# Fitting a minibinder to a putative extradiol dioxygenase

A tryptophan, on a loop just past the end of a β-strand, is the landmark of this site on a putative ring-cleavage extradiol dioxygenase from Nitrososphaeraceae. Every structure and verdict here comes from computation, not measurement.

Target sequence: MKQNSNSRKKSSNRQRSNNKDIKNDKMKVRKVIETCIYSHDLGSLKKFYSDILGLKVVDEEEGKFVFLKAGASMLLVFNSDRTFPSNDKLPPHGAYGNIHFALEIETGDYEKWKEHLAQNGVAIELEVNWKEARSLYFRDPSGNLVELITPGAWPVDC

Starting binder: GVTINLKMSADAMRRMIEALARQVGPGTGLQPTVVIDLTDPDAEIDEDDLAELIEAFRGMSPEEQRQLLALLAEVHEKAEYLKRQQ

In silico complex, binder last:
């Protein structure tokens, strides 16, 4: 009679499992799908991200925005001057400092990226060798901190 | 450009950042490329490499000095996280 009782000692896990079922795979966040940045000079940012970093422009409106594709995610560039009607909450560099984001590159392309950035006059501010990845840090024309990183640093799915 | 390569642990990086913060001043603005190698968790920073970095840092403009310190602090926070991973 106690055999089921010992198995049922895991029933408290069943109650927590019921909560896990409510939070199961049907109802989850999958990824960060867009990163938004703001600038007074969309033209310079468009050239930087499309011509130098190779992101594909998928939509734009002169003076308002440029939307670029970065693999499976989006980079949205907005004109900070055109956010005036909704200006009460959007700082030029974020609430607590410069805006930073990272773009993933192939490990085998790291040295090519260094050479490419140098050839295009982009100064590399810092390089970091992590245990299982490498990073290049530099600024876009608006002063945002951009990082190119190889896979392996973060526990994320490929 | 000048490239300065430094191998160190995450703990040593904190001490390096503190040393650089004491060196903030009016430089004239040649910015080296700094490479931080964190692959060895037991590495001690080479004193000659640190001295070279300090000298280059003192030559950077105040804006470049602030930007590098902020970036190194952010990298150090990431390094502390990655050090704890299995």
């Amino acid at each position: 009679m106690k055999q089921n009782s010992n198995s049922r000692k895991k029933s408290s896990n069943r109650q927590r499992s019921n909560n896990k079922d409510i939070k199961n795979d049907k109802m989850k966040v999958r990824k960060v799908i867009e990163t938004c940045i703001y600038s007074h000079d969309l033209g310079s940012l468009k050239k930087f991200y499309s011509d130098i970093l190779g992101l594909k422009v998928v939509d734009e409106e002169e003076g308002k925005f440029v939307f670029l594709k970065a693999g499976a995610s989006m980079l949205l560039v907005f004109n900070s001057d055109r956010t005036f009607p909704s200006n009460d909450k959007l700082p030029p560099h974020g609430a607590y400092g410069n805006i930073h984001f990272a773009l993933e590159i192939e490990t085998g392309d790291y040295e090519k990226w260094k050479e490419h950035l140098a050839q295009n006059g982009v100064a590399i501010e810092l390089e970091v060798n992590w245990k299982e990845a490498r990073s290049l840090y530099f600024r876009d024309p608006s002063g945002n901190l951009v990082e190119l990183i190889t896979p392996g640093a973060w526990p994320v799915d490929c | 450009g000048v490239t300065i390569n430094l191998k160190m642990s995450a703990d040593a990086m904190r001490r390096m950042i503190e040393a650089l913060a004491r060196q903030v001043g009016p430089g004239t603005g040649l910015q080296p490329t700094v490479v931080i190698d964190l692959t060895d968790p037991d590495a001690e920073i080479d004193e000659d490499d640190l001295a070279e970095l300090i000298e280059a840092f003192r030559g950077m403009s105040p804006e470049e000095q602030r930007q590098l310190l902020a970036l190194l602090a952010e990298v150090h926070e990431k390094a502390e996280y990655l050090k704890r991973q299995q």

The binder has 86 residues, so every residue numbered 100 or above belongs to the target. Binder strand 2 pairs with the target strand leading to W130, and helix 3 lies against nearby side chains. Each step modifies the running best, initially the starting binder, and only improvements carry forward.

## Step 1

Loop residue T39 touches N129, while V75 in helix 3 rests against V128, W130 and Y137. If built, would T39Q+V75W beat the running best?

Probably not; it is predicted to fall far short, with no reliable bound arrangement. Tryptophan may be too bulky here, though neither substitution is tested alone.

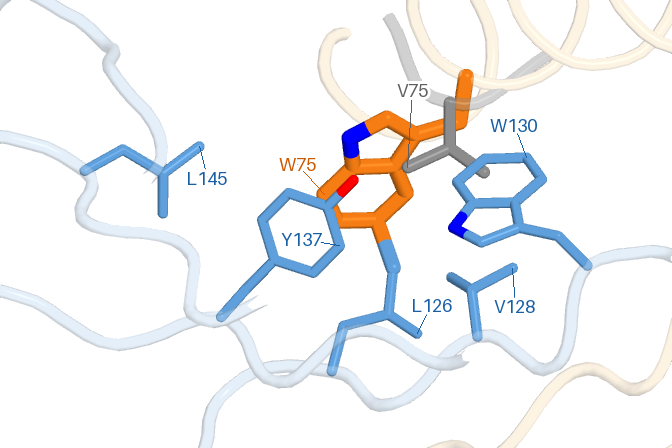
V75W, with the old side chain gray, the new one orange, and target residues including V128, W130 and Y137 blue. Dashes in these pictures mark polar contacts in a single prediction; the text counts only contacts that most of the models share.

## Step 2

V35 in strand 2 lies against E127. Is V35K positive, negative or null for predicted affinity?

Null, most likely. Lysine still touches E127 but sits near the positive R134, so attraction and repulsion may cancel.

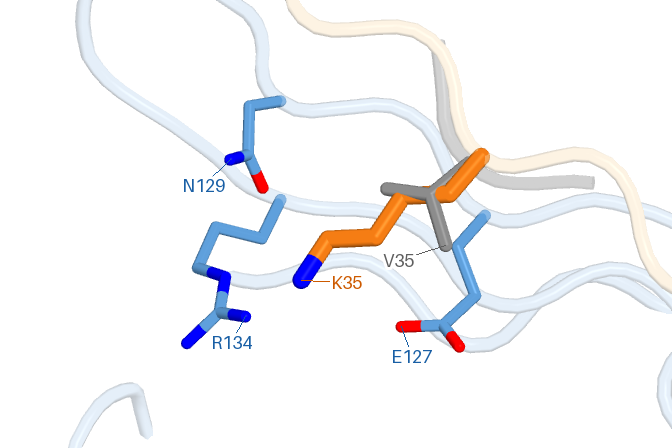
V35K with target E127, N129 and R134.

## Step 3

L68 in helix 3 only grazes E125. What is the binding outcome of L68K?

A predicted reduction. Lysine hydrogen-bonds to the E125 backbone, which perhaps fails to repay the cost of replacing a hydrophobic side chain with a charge.

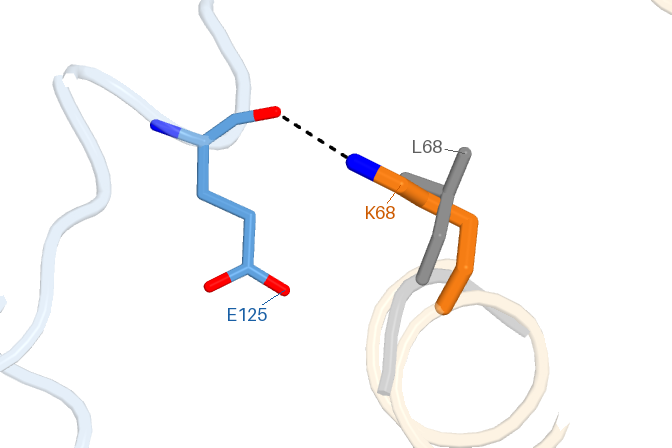
L68K with target E125.

## Step 4

V34 in strand 2 rests on L126 and pairs with the E127 backbone. Does V34H gain or lose affinity?

It is predicted to lose affinity. The backbone bond survives but the L126 contact goes, suggesting that nonpolar packing matters here.

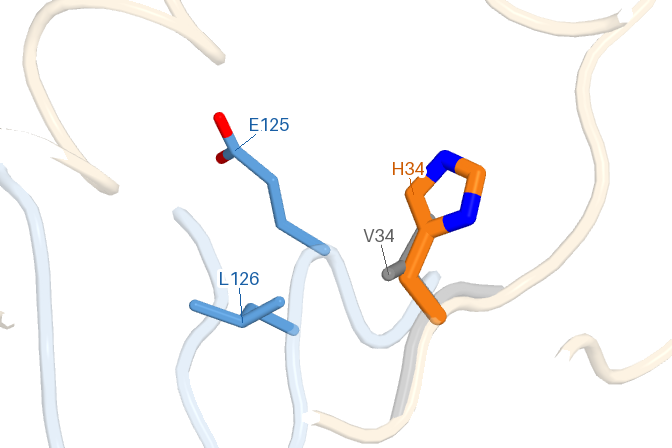
V34H with target E125 and L126.

## Step 5

L82 in helix 3 meets W130, A153 and W154. Would L82F help or hurt the interaction?

Neither, really, in the prediction. Phenylalanine keeps the same partners, so this patch seems to accept either hydrophobic shape.

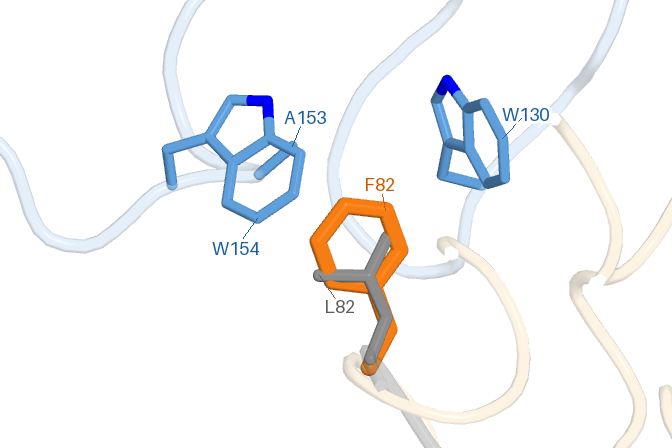
L82F with target W130, A153 and W154.

## Step 6

V35 touches E127, T39 touches N129, and L71 in helix 3 nestles among E125, L126, Y137 and L145. Would V35I+T39M+L71Y outdo the running best?

Probably not; predicted binding is far poorer, and no convincing complex emerges. Tyrosine could overcrowd the leucine's niche, but the other substitutions may contribute.

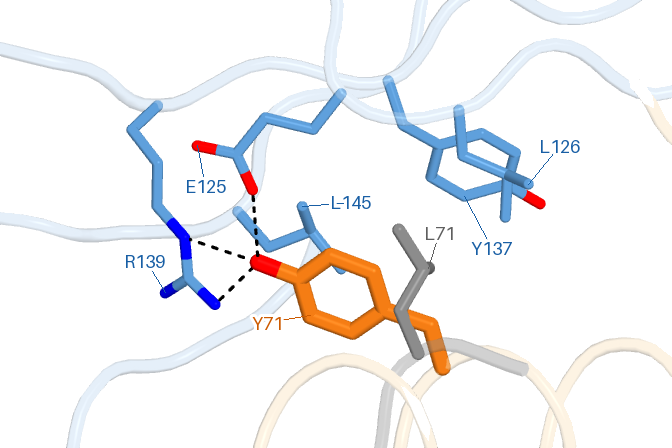
L71Y with target E125, L126, Y137, R139 and L145.

## Step 7

K78 in helix 3 hydrogen-bonds to H100, forms a salt bridge with E147, and leans on W130 and W154. How does K78A rate for affinity: positive, negative or null?

Null, by prediction. Alanine keeps only the tryptophan contacts. The polar bonds may earn little because water can satisfy those groups too.

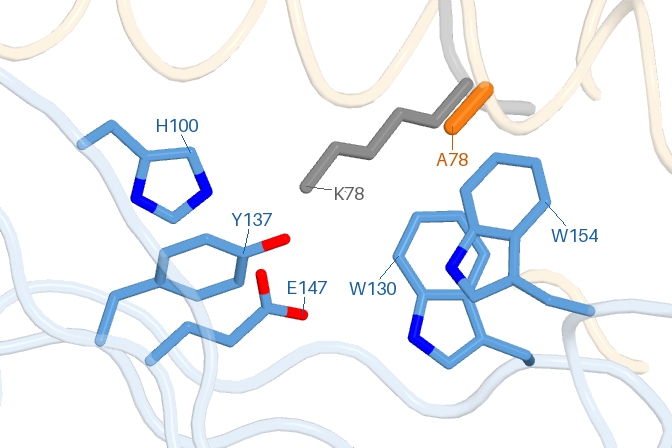
K78A with target H100, W130, E147 and W154.

## Step 8

T39 touches N129, its loop neighbor P41 has no lasting target contact, and Q67 in helix 3 brushes E125 and R139. What does T39S+P41E+Q67R do to binding?

It brings a predicted improvement and becomes the running best. S39 makes a backbone hydrogen bond with N129, E41 stays free, and R67 forms a salt bridge with E125 despite the nearby positive R139. I36 and V75 also reach L126, while Y81 eases off W154. The new bonds may help, but no single substitution can take the credit.

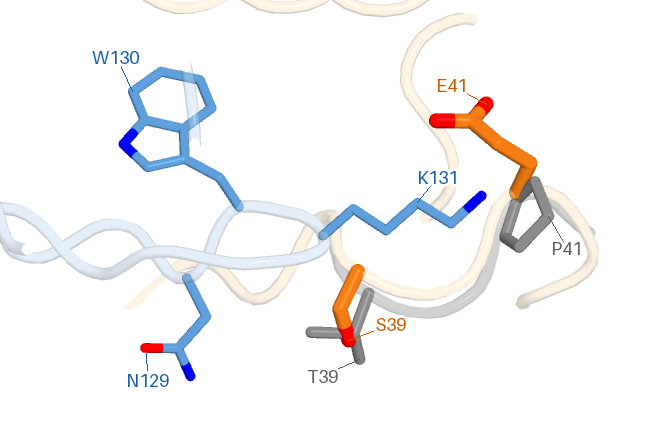
T39S+P41E with target N129, W130 and K131.

## Step 9

V34 rests on L126, R67 pairs with E125, and Y81 in helix 3 skims W154. Does V34I+R67D+Y81F gain or lose affinity?

It loses predicted affinity. I34 keeps valine's contacts, F81 holds none, and D67 puts negative charge beside E125. Turning a salt bridge into repulsion is a plausible, though unisolated, cause.

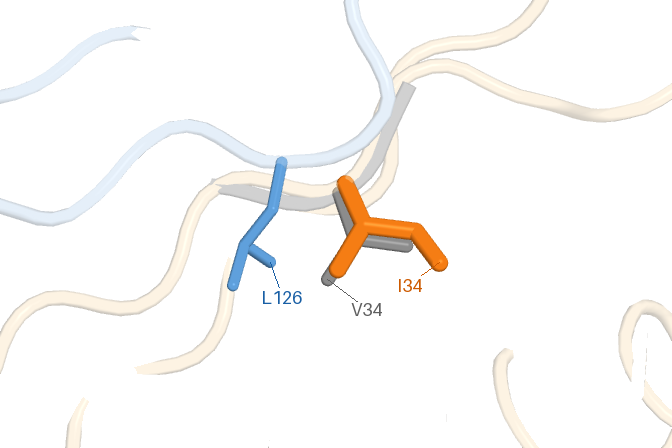
V34I with target L126.

## Step 10

D37 in strand 2 touches N129, while E74 in helix 3 now only brushes H100 and L145. Would D37E+E74D help or hurt?

Hurt, the prediction says. E37 still meets N129, D74 has no stable partner, and S39 loses its backbone bond, although D40 gains a salt bridge with K131. With charges unchanged, side-chain length or backbone preference may be responsible.

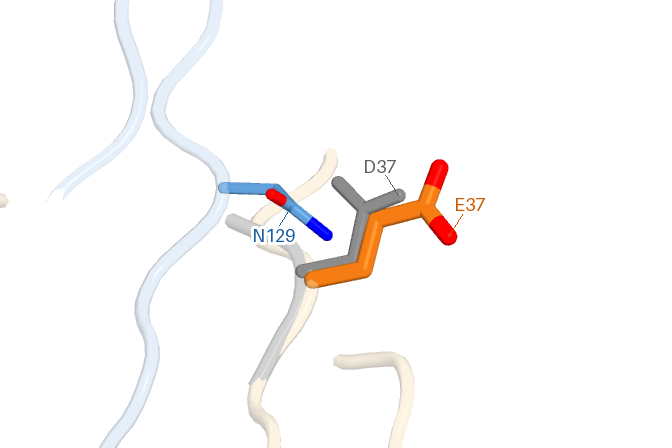
D37E with target N129.

## Step 11

V34 sits against L126, and the terminal Q86 hydrogen-bonds to K131. If built, would V34R+Q86I bind better than the running best?

Probably not; it is expected to fall far short. R34 bonds to the E125 backbone but abandons L126, and I86 releases K131. The lost packing echoes V34H, though either substitution could matter.

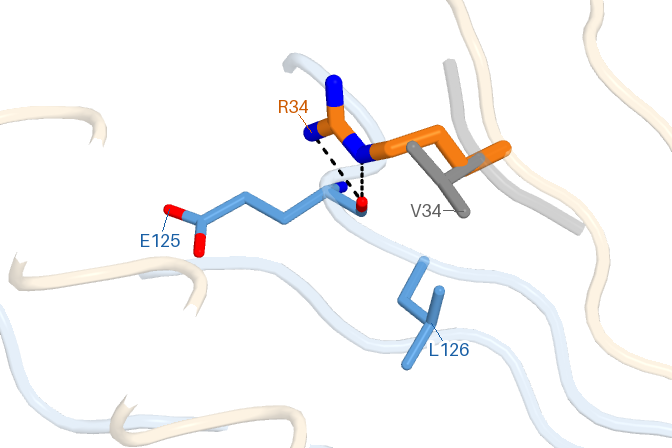
V34R with target E125 and L126, the old binder overlaid on the new pose.

## Step 12

L71 fills the space among E125, L126, Y137 and L145. Is L71G positive, negative or null for computed affinity?

Negative, most likely. Glycine scarcely reaches the target, and the R67 salt bridge disappears. Removing the side chain probably leaves a hollow and may loosen the helix.

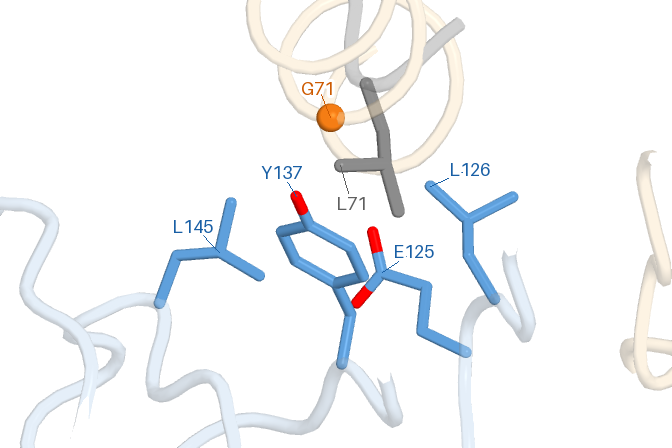
L71G with target E125, L126, Y137 and L145.

## Step 13

S39 bonds to N129; V75 contacts L126, V128, W130 and Y137; L82 meets W130, A153 and W154. What is the outcome of S39H+V75N+L82I?

A large reduction in predicted binding. H39 bonds to the W130 backbone instead, N75 hydrogen-bonds to Y137 but leaves L126 and V128, and I82 loses W154. A polar amide in a hydrophobic patch is a likely contributor.

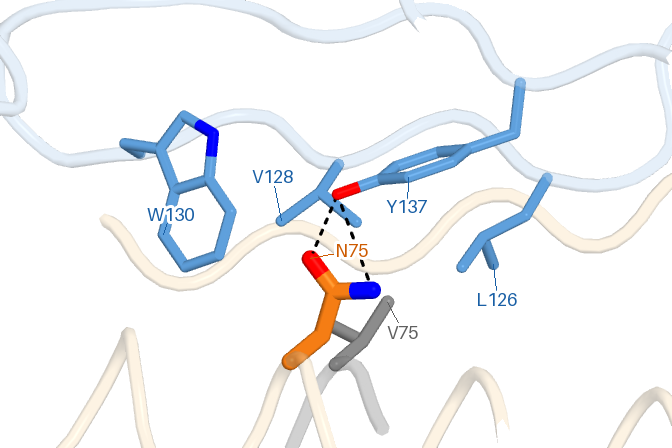
V75N with target L126, V128, W130 and Y137.

## Step 14

Loop residue L38 lies on V128 and W130, L71 occupies its niche by L126, and Q86 bonds to K131. Does L38R+L71I+Q86M gain or lose affinity?

It is predicted to lose a great deal. R38 keeps W130 and the backbone bond to N129 but gives up V128, I71 retains leucine's partners, and M86 rests against K131. Charge beside V128 may be costly, as may a β-branched residue in the helix.

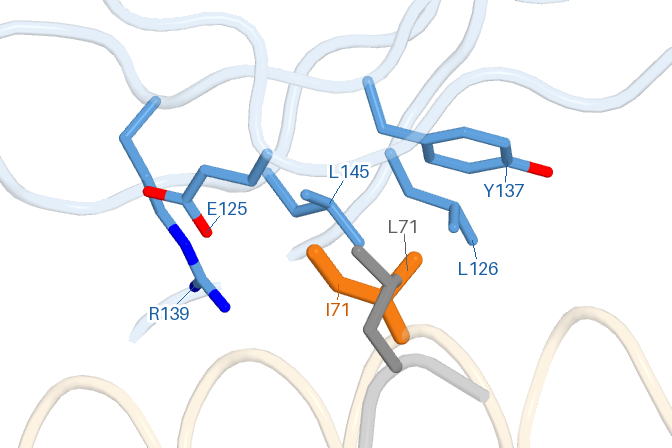
L71I with target E125, L126, Y137, R139 and L145.

## Step 15

Neither Q23 in helix 1 nor E63 in helix 3 consistently touches the target. Would Q23N+E63R help or hurt?

It is predicted to help, and becomes the running best. The new residues also lack stable target partners, so the contacts do not explain the gain.

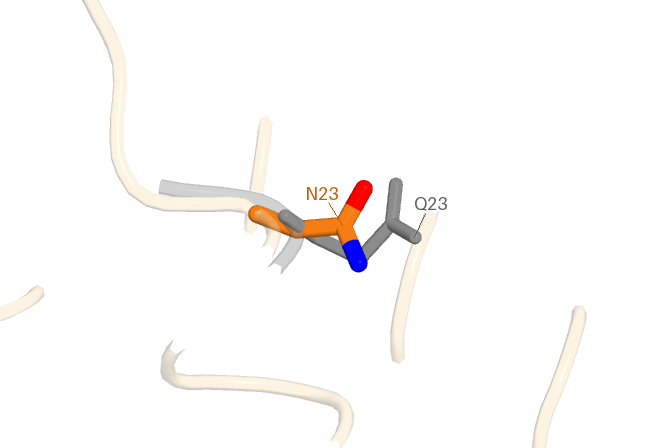
Q23N, with no target residue near enough to draw.

## Step 16

P32 in strand 2 has no persistent target contact. Would P32V beat the running best in predicted binding?

Most likely, yes, and it is kept. Valine only grazes I124 and E125, but T33 now touches I124 and bonds to its backbone, while V34 adds a backbone bond with E125. Removing proline, a poor strand former, probably lets the pairing extend.

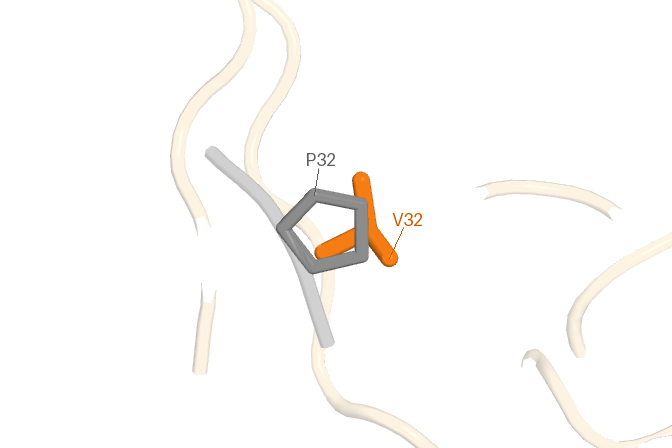
P32V, with no target residue close enough to show.

## What this target wants

The overall best carries Q23N+P32V+T39S+P41E+E63R+Q67R and is predicted to bind far better than the start.

Final sequence: GVTINLKMSADAMRRMIEALARNVGPGTGLQVTVVIDLSDEDAEIDEDDLAELIEAFRGMSPREQRRLLALLAEVHEKAEYLKRQQ

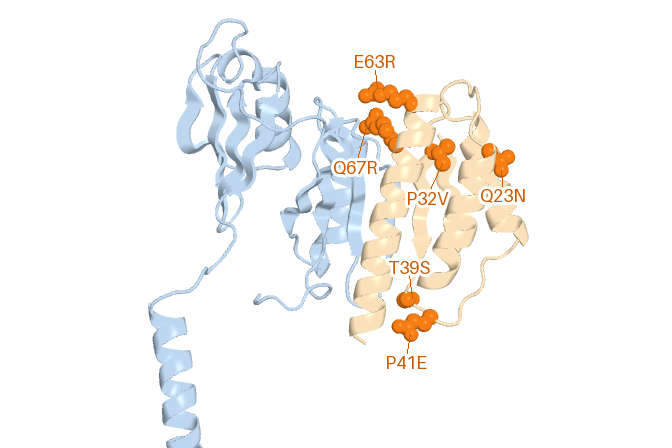
The final complex, with the target pale blue, the binder pale orange, and side chains that differ from the start as orange spheres.

The predictions favor a binder whose residues 33 to 38 hydrogen-bond along the target backbone from I124 to N129, with valine rather than proline at 32. Aliphatic side chains appear to carry the packing: V34 and L72 on L126, L38 on V128 and W130, L71 among L126, Y137 and L145, and V75 among L126, V128, W130 and Y137. Position 82 can meet the tryptophans with leucine or phenylalanine, while 35 tolerates lysine and 78 alanine.

S39, E41 and R67 are favored as a group, as are N23 and R63. Their individual roles are uncertain: in the final model E41 forms a salt bridge with K131, while R67 no longer has one with E125.

The predictions argue against histidine at 34, lysine at 68 and glycine at 71. More tentatively, from combined substitutions, they discourage arginine at 34 or 38, an acid at 67, a polar residue at 75, and large aromatics at 71 or 75.